Side-chain swaps in a minibinder against a PadR-family regulator

The target was a protein containing the N-terminal domain of PadR-type transcription regulators. Its binding site was a mostly helical surface, with exposed hydrophobic side chains among polar and charged ones. All structures and binding changes here came from a computational model, and none was observed in an experiment.

Target sequence: MKASSASALEFSLLGLLRHQAQSGYDLRRTFATTPMRHFSDSPGSIYPALRRMKARRWLNASGANGNARKRQEFAVTSAGKRALVQWLRQSVTREDVIWRLDQIMLRFAFLDGNVDRSVTHRFLDQFELELAAYLRELREHDKAFGPELRSSTGYLAFKSGIESYQTHLLWARQTRKQFQEAIP

The starting binder had 70 residues and three helices: SERSDELRRELRELLDELLEVIPRINPGNPNFQVAFGIYAATKFALEHGASEEELEALKREVRDFLRRLR

Folding the sequences together gives this model.
């Protein structure tokens, strides 16, 4: 991606900062000690991302003067909030479930407090639809494996991927029903 | 046979392409296991004497799967 595209890391940082200013140290610690680490190439990628976000005016930095960087905190601006909401409102596509299902789950976790319930409804409807569609494609691929291959460890690894998609589909169906029933 | 040799060569080329794509999938994504499993199962079939019929089906499926990833 060329210079203007924001990354999943940058949107993750917006989500973490949306309701409370935090230091770069706090953010690095969150990525180092939680599943969030999967959205960062390394701890060293956090500060460059914060600098890009500040340059885009998505964040304001506050604290002591420039010589006291360890006390600098970052807070989301109005522009940063709008960028986060725009990202959260994106459709869930087939390509998302094929390439970046982990990022889809991250987006879901950030929905509350940032978007209307209608966005969450649409997200769950689309997520279920695209998971079911891709799983049908995978089941067609499954047919190519003859009996002798079905006991091979390669095939069993393939099946574990299919089973994981099945688990996500079941979760999406249950969650969609629960969400539909929660508030009339 | 010449047919069998050509089929195996084509399938090896497809497996090479799949190996180039697999590292682009985040290991936490279930499609990583799907892609690697297809690679490993097909490679095993090639090395252990799968029938021409089975190799033709696998070639078709690997090609279709790769189109999905591009």

The binder's first helix and the following loop lay against target Trp99. Its second helix ran from target Tyr165 past Phe158 to Leu149, and its third passed Ala144, His141 and Glu137. Every swap was in the binder, and residue numbers above 70 always belong to the target. Each mutant was compared with the baseline, meaning the best design up to that point.

1. Val34Trp came out far behind in the prediction and was dropped. On the second helix, valine had nestled among target Leu138, Phe158, Gly161 and Tyr165. With tryptophan, the model could not place the binder reliably. The likely reason was that the hollow over Gly161 had room for a small branched side chain but not an indole ring.

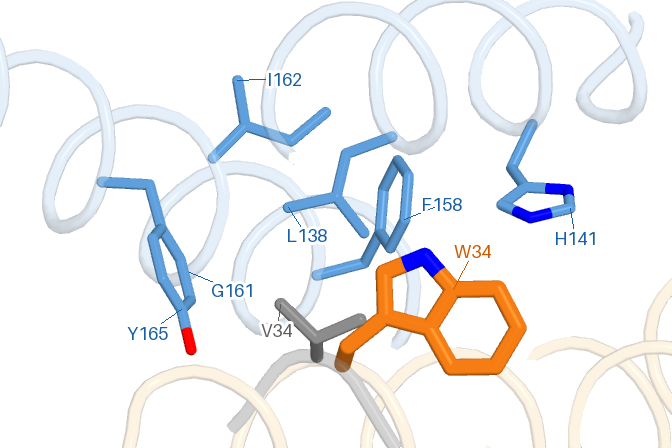
Val34Trp is shown with the old side chain in gray, the new one in orange, and target residues including Leu138, Phe158, Gly161 and Tyr165 in blue. Only one of the repeated predictions is pictured each time, with dashes for its possible hydrogen bonds; the text goes by what most predictions agree on, which may be fewer bonds.

2. Val21Pro with Val34Ala was predicted to be deleterious, so the starting design stayed. Proline only grazed target Trp99, where valine had rested, and it may also have strained the first helix. Ala34 kept Phe158 but lost Leu138, Gly161 and Tyr165, suggesting an underfilled hollow. Either swap could have caused the setback.

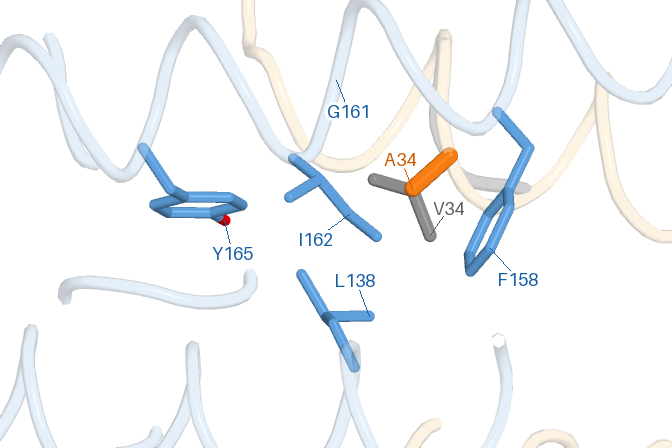
Val34Ala is shown near target Leu138, Phe158, Gly161 and Tyr165.

3. The predicted effect of Leu69Met was positive, and this mutant became the baseline. Near the end of the third helix, leucine had contacted target Trp99, whereas methionine reached both Ile98 and Trp99. Its longer, flexible chain probably covered this hydrophobic patch better. Elsewhere, binder Ile38 gained contact with His141, while Asn29 and Glu61 lost hydrogen bonds to Tyr165 and His141, respectively.

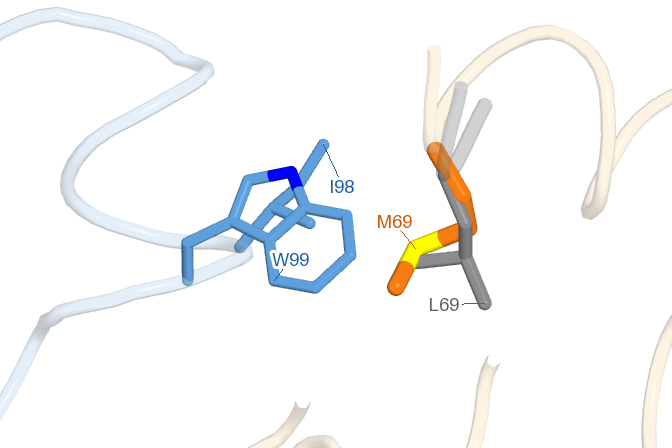
Leu69Met is shown beside target Ile98 and Trp99.

4. Ile25Leu came out behind in the prediction and was discarded. This loop residue lay against target Trp99 in both forms, so its own contacts did not explain the result. Moving the side-chain branch may have altered the loop's shape or the binder's seating. Farther away, some contacts with His141 were rearranged, and binder Glu54 lost its hydrogen bond to the Gly146 backbone.

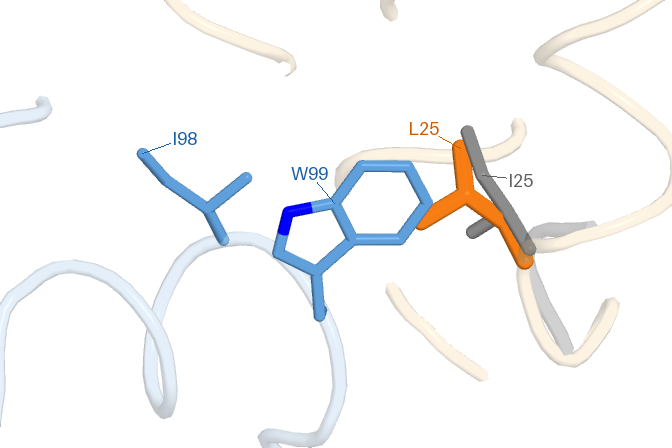
Ile25Leu is shown beside target Ile98 and Trp99.

5. For Arg68Thr with Met69Ile, the predicted effect was negative, and neither was kept. Arginine had formed a salt bridge with target Glu137. The short, uncharged threonine gave that up, instead touching Tyr134 and making a backbone hydrogen bond to Arg94. Ile69 still met Ile98 and Trp99 and added a backbone hydrogen bond to Trp99. The lost charge pair was a plausible cause, although isoleucine's stiffer, branched shape could also have mattered.

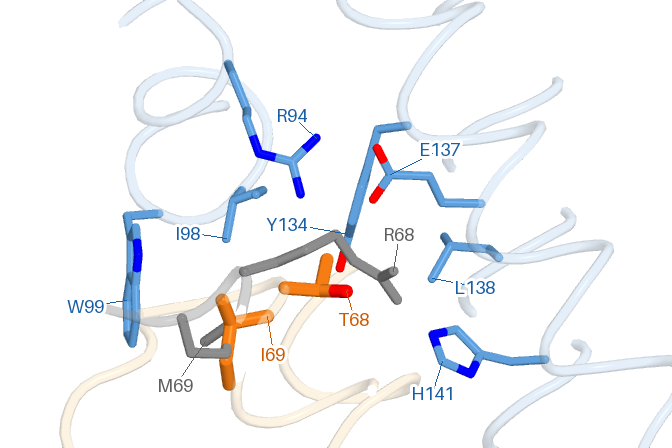
Arg68Thr and Met69Ile are shown with target residues including Arg94, Ile98, Trp99, Tyr134 and Glu137.

6. Phe44Glu with Ala57Arg was predicted to be beneficial, and both joined Met69 in the baseline. Glu44 on the second helix kept phenylalanine's contact with target Leu149, and Arg57 on the third kept alanine's contact with Ala144. Binder Asn29 also regained its hydrogen bond to Tyr165. Long charged side chains may suit these edge positions because their carbon stems can touch the target while their tips stay in water. The contacts did not reveal which swap helped.

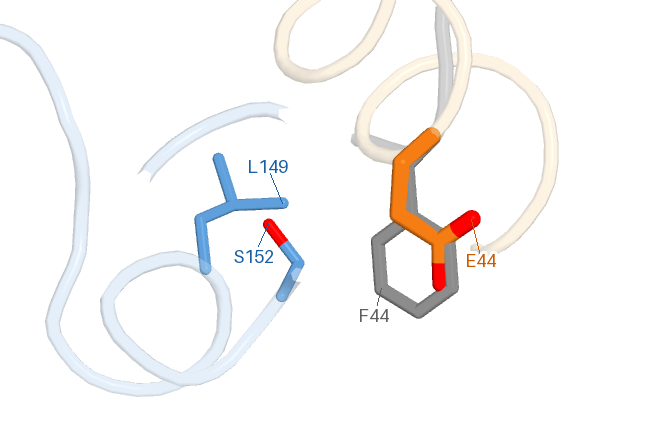
Phe44Glu is shown near target Leu149 and Ser152.

7. His48Arg was predicted to be neutral, leaving the baseline in place. Histidine, at the end of the second helix, had no persistent contact with the target. Arginine merely brushed Glu148, apparently too loosely for the opposite charges to pay off.

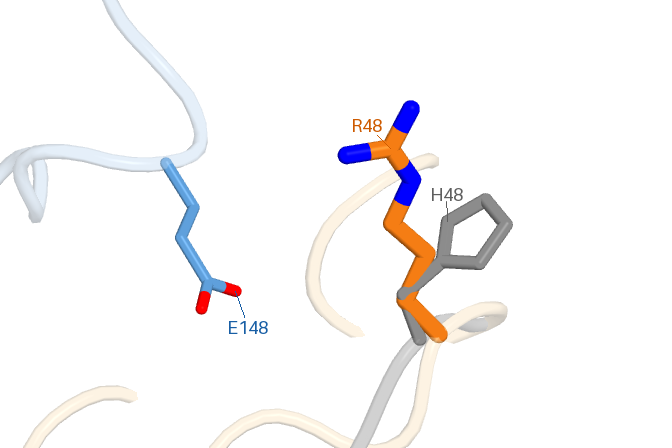
His48Arg is shown near target Glu148.

8. His48Arg with Asp64Glu came out level in the prediction and was not adopted. This time Arg48 formed a hydrogen bond to the backbone of target Glu148, while position 64 on the third helix stayed clear of the target with either acid. An exposed hydrogen bond may add little because water already satisfies both partners.

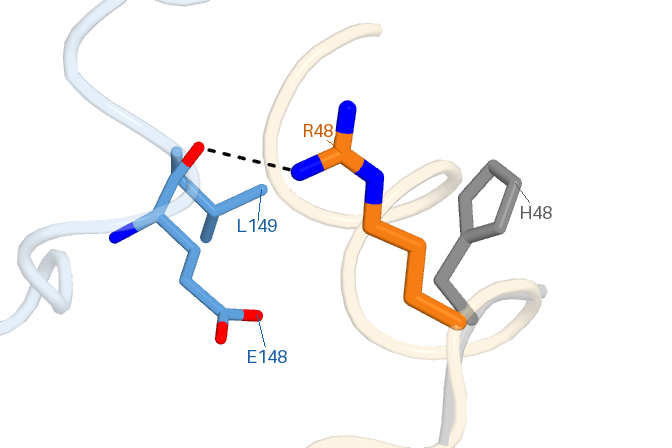
His48Arg is shown with target Glu148 and Leu149.

9. Phe65Tyr had essentially no predicted effect, so phenylalanine stayed. Both rings, projecting from the third helix, only skimmed target Tyr134 and His141. The added hydroxyl found no hydrogen-bond partner on the target, which probably explained the tie.

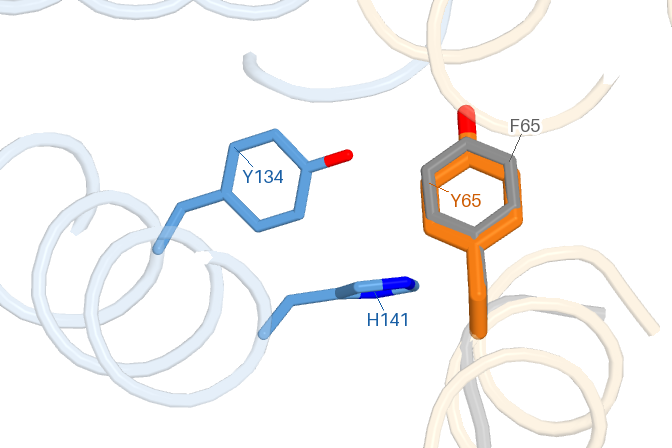
Phe65Tyr is shown near target Tyr134 and His141.

10. Phe32Trp with Leu66Val was predicted to be strongly deleterious and was dropped. Neither position, on the second and third helices, held any lasting target contact before or after. However, binder Ile38 lost His141, Glu54 lost Gly146, and Arg68 left Tyr134 while coming near Glu95 and the like-charged Arg94. Enlarging one hydrophobic residue and shrinking another may have disturbed the binder's own packing, though the two effects could not be separated.

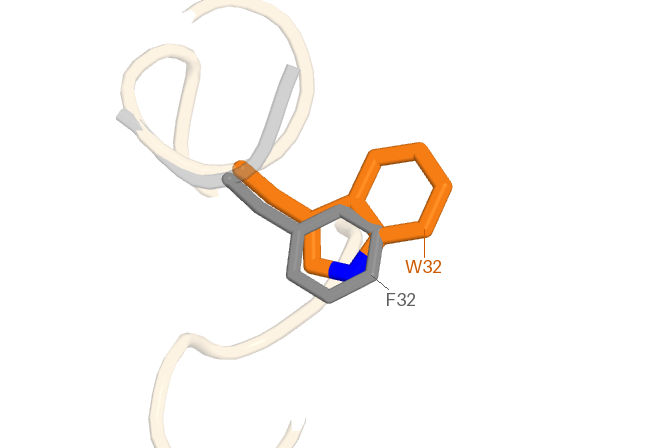
Phe32Trp is shown, with no target residue near enough to draw.

11. The predicted effect of Ala50Ile was negligible, and the baseline held. This residue sat in the loop between the second and third helices, where neither side chain engaged the target. The extra hydrophobic bulk presumably had no target surface to cover.

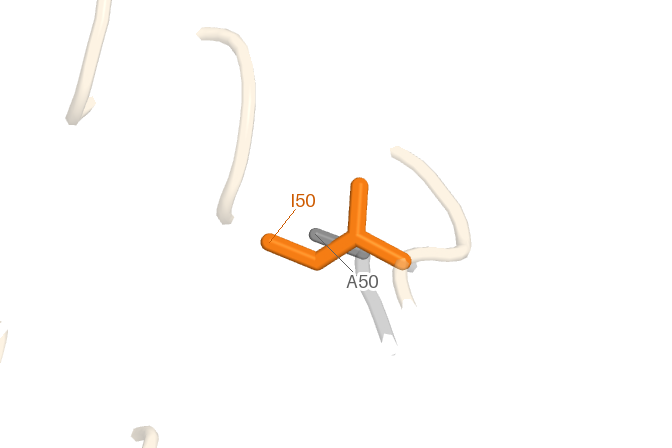
Ala50Ile is shown, with no target residue in drawing range.

12. Gln33Lys with Glu61Ser was predicted to be neutral and was not carried forward. On the second helix, glutamine had lightly touched target Ala157, Phe158, Ser160 and Gly161. Lysine settled against Ser160 and Gly161 and formed hydrogen bonds to Ser160 and Ser164. Ser61 made hydrogen bonds with His141, against which glutamate had simply rested. These gains may have been offset, since binder Ile38, Glu54 and Arg68 lost contacts elsewhere.

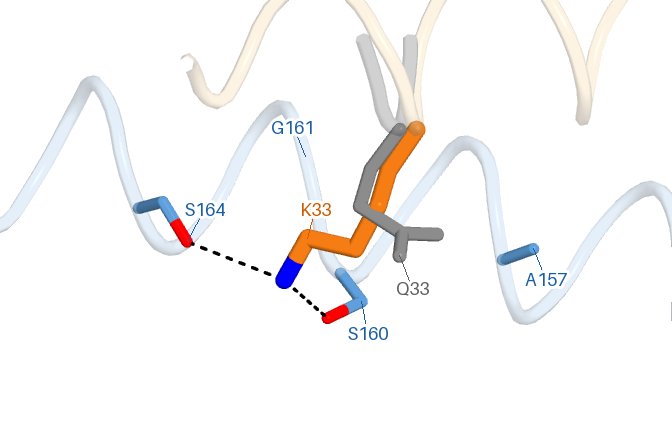
Gln33Lys is shown with target Ala157, Ser160, Gly161 and Ser164.

13. Glu61Ser with Asp64Glu finished about even in the prediction, so the baseline remained. Serine kept contact with target His141 and added a backbone hydrogen bond to it, while Glu64 again made no lasting contact. Binder Asn31 lost its hydrogen bond to the Ile98 backbone. Position 61 seemed able to manage without a negative charge.

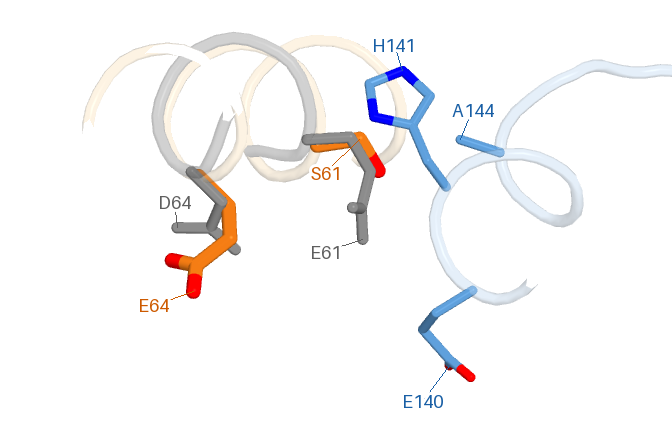
Glu61Ser and Asp64Glu are shown near target Glu140, His141 and Ala144.

14. Pro27Lys came out behind in the prediction and was discarded. Neither residue engaged the target, so contacts offered no explanation. Proline restricts the backbone, and it may have held this loop in shape for binder Asn26 and Asn29, which formed hydrogen bonds to the target on either side of it.

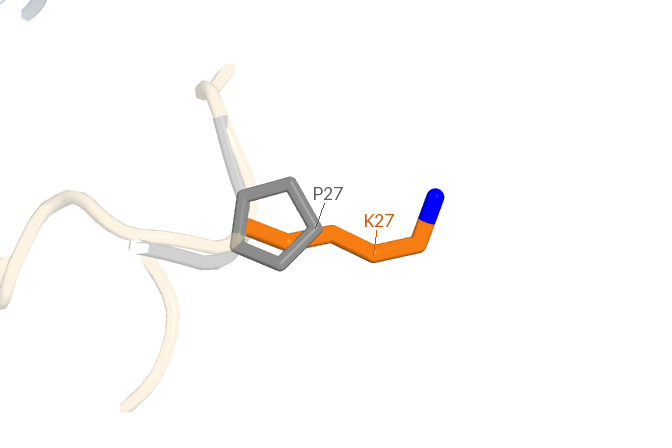
Pro27Lys is shown, with no target residue close enough to include.

15. Asn31Ala with Glu61Ser gave no clear predicted change and was not kept. Near the start of the second helix, asparagine had touched target Ile98, Tyr134 and Tyr165, with hydrogen bonds to Tyr134 and the Ile98 backbone. Alanine retained only the Ile98 contact. Ser61 again bonded to His141, and binder Asn29 exchanged its Tyr165 hydrogen bond for one to the Asp102 backbone. Either Asn31 contributed less than its contacts suggested, or the other changes compensated.

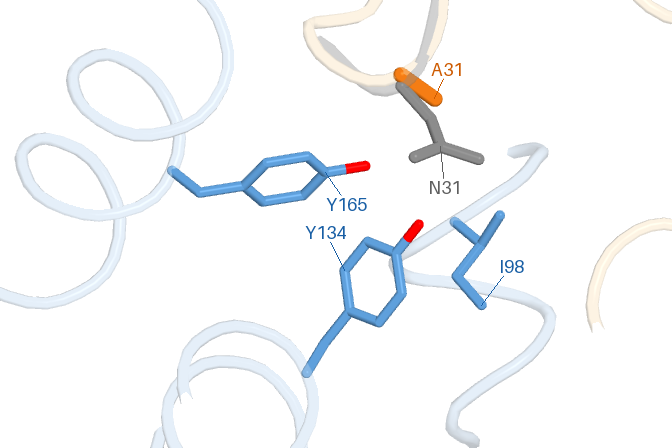
Asn31Ala is shown with target Ile98, Tyr134 and Tyr165.

16. Asn26Thr with Glu44Met had a negative predicted effect, and neither was adopted. Thr26 preserved the loop's hydrogen bond to target Asp102, while Met44 kept Leu149 and added Ser152, so no lost contact accounted for the result. Threonine may have fitted the loop less well, or position 44 may have preferred a charged tip, which would also fit the sixth mutant.

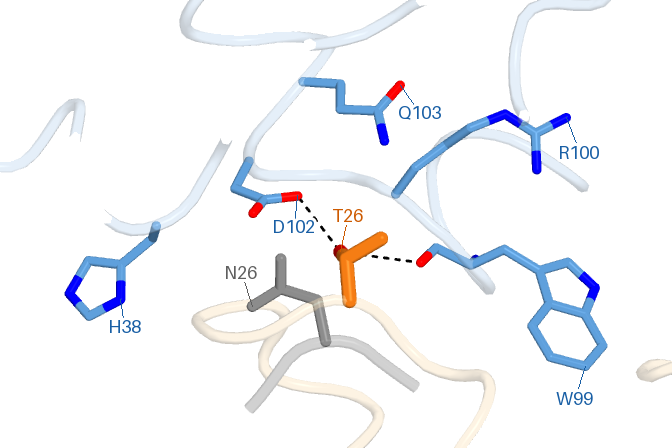
Asn26Thr is shown with target His38, Trp99, Arg100, Asp102 and Gln103.

The best design carried Phe44Glu, Ala57Arg and Leu69Met. It came out far ahead of the start in the prediction, with a confidently modelled interface.

Final sequence: SERSDELRRELRELLDELLEVIPRINPGNPNFQVAFGIYAATKEALEHGASEEELERLKREVRDFLRRMR

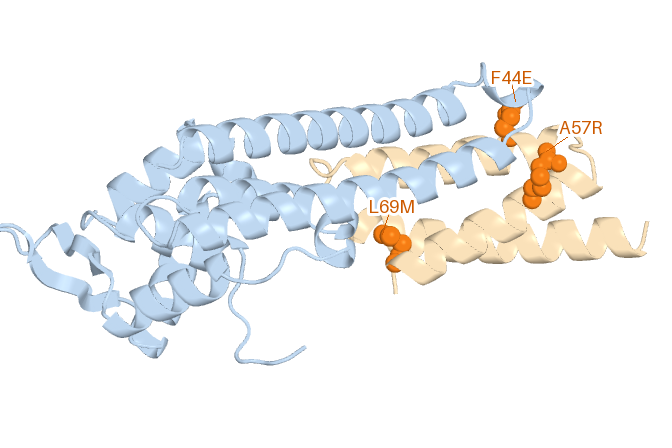
The whole final complex is shown with the target in pale blue, the binder in pale orange, and side chains that differ from the start as orange spheres.

The predictions favored a binder that covered the target's hydrophobic patches with closely fitting side chains. Valine suited binder position 34, among Leu138, Phe158, Gly161 and Tyr165. Around target Ile98 and Trp99, methionine at 69 and isoleucine at 25 were each preferred to leucine. Binder Pro30, Ile38, Ala41, Ala45 and Leu58 supplied further nonpolar contact but were never varied.

At the edges, the predictions favored Glu44 and Arg57 as a pair. They also supported keeping Arg68 opposite target Glu137 and Asn26 opposite Asp102, although both were replaced only alongside another swap. Mutants with new hydrogen bonds from positions 33, 48 or 61 brought no predicted gain. The changes to avoid were a bulky ring at 34, lysine in place of Pro27, and the combination of Trp32 and Val66, the last two showing that residues away from the target could still affect predicted binding.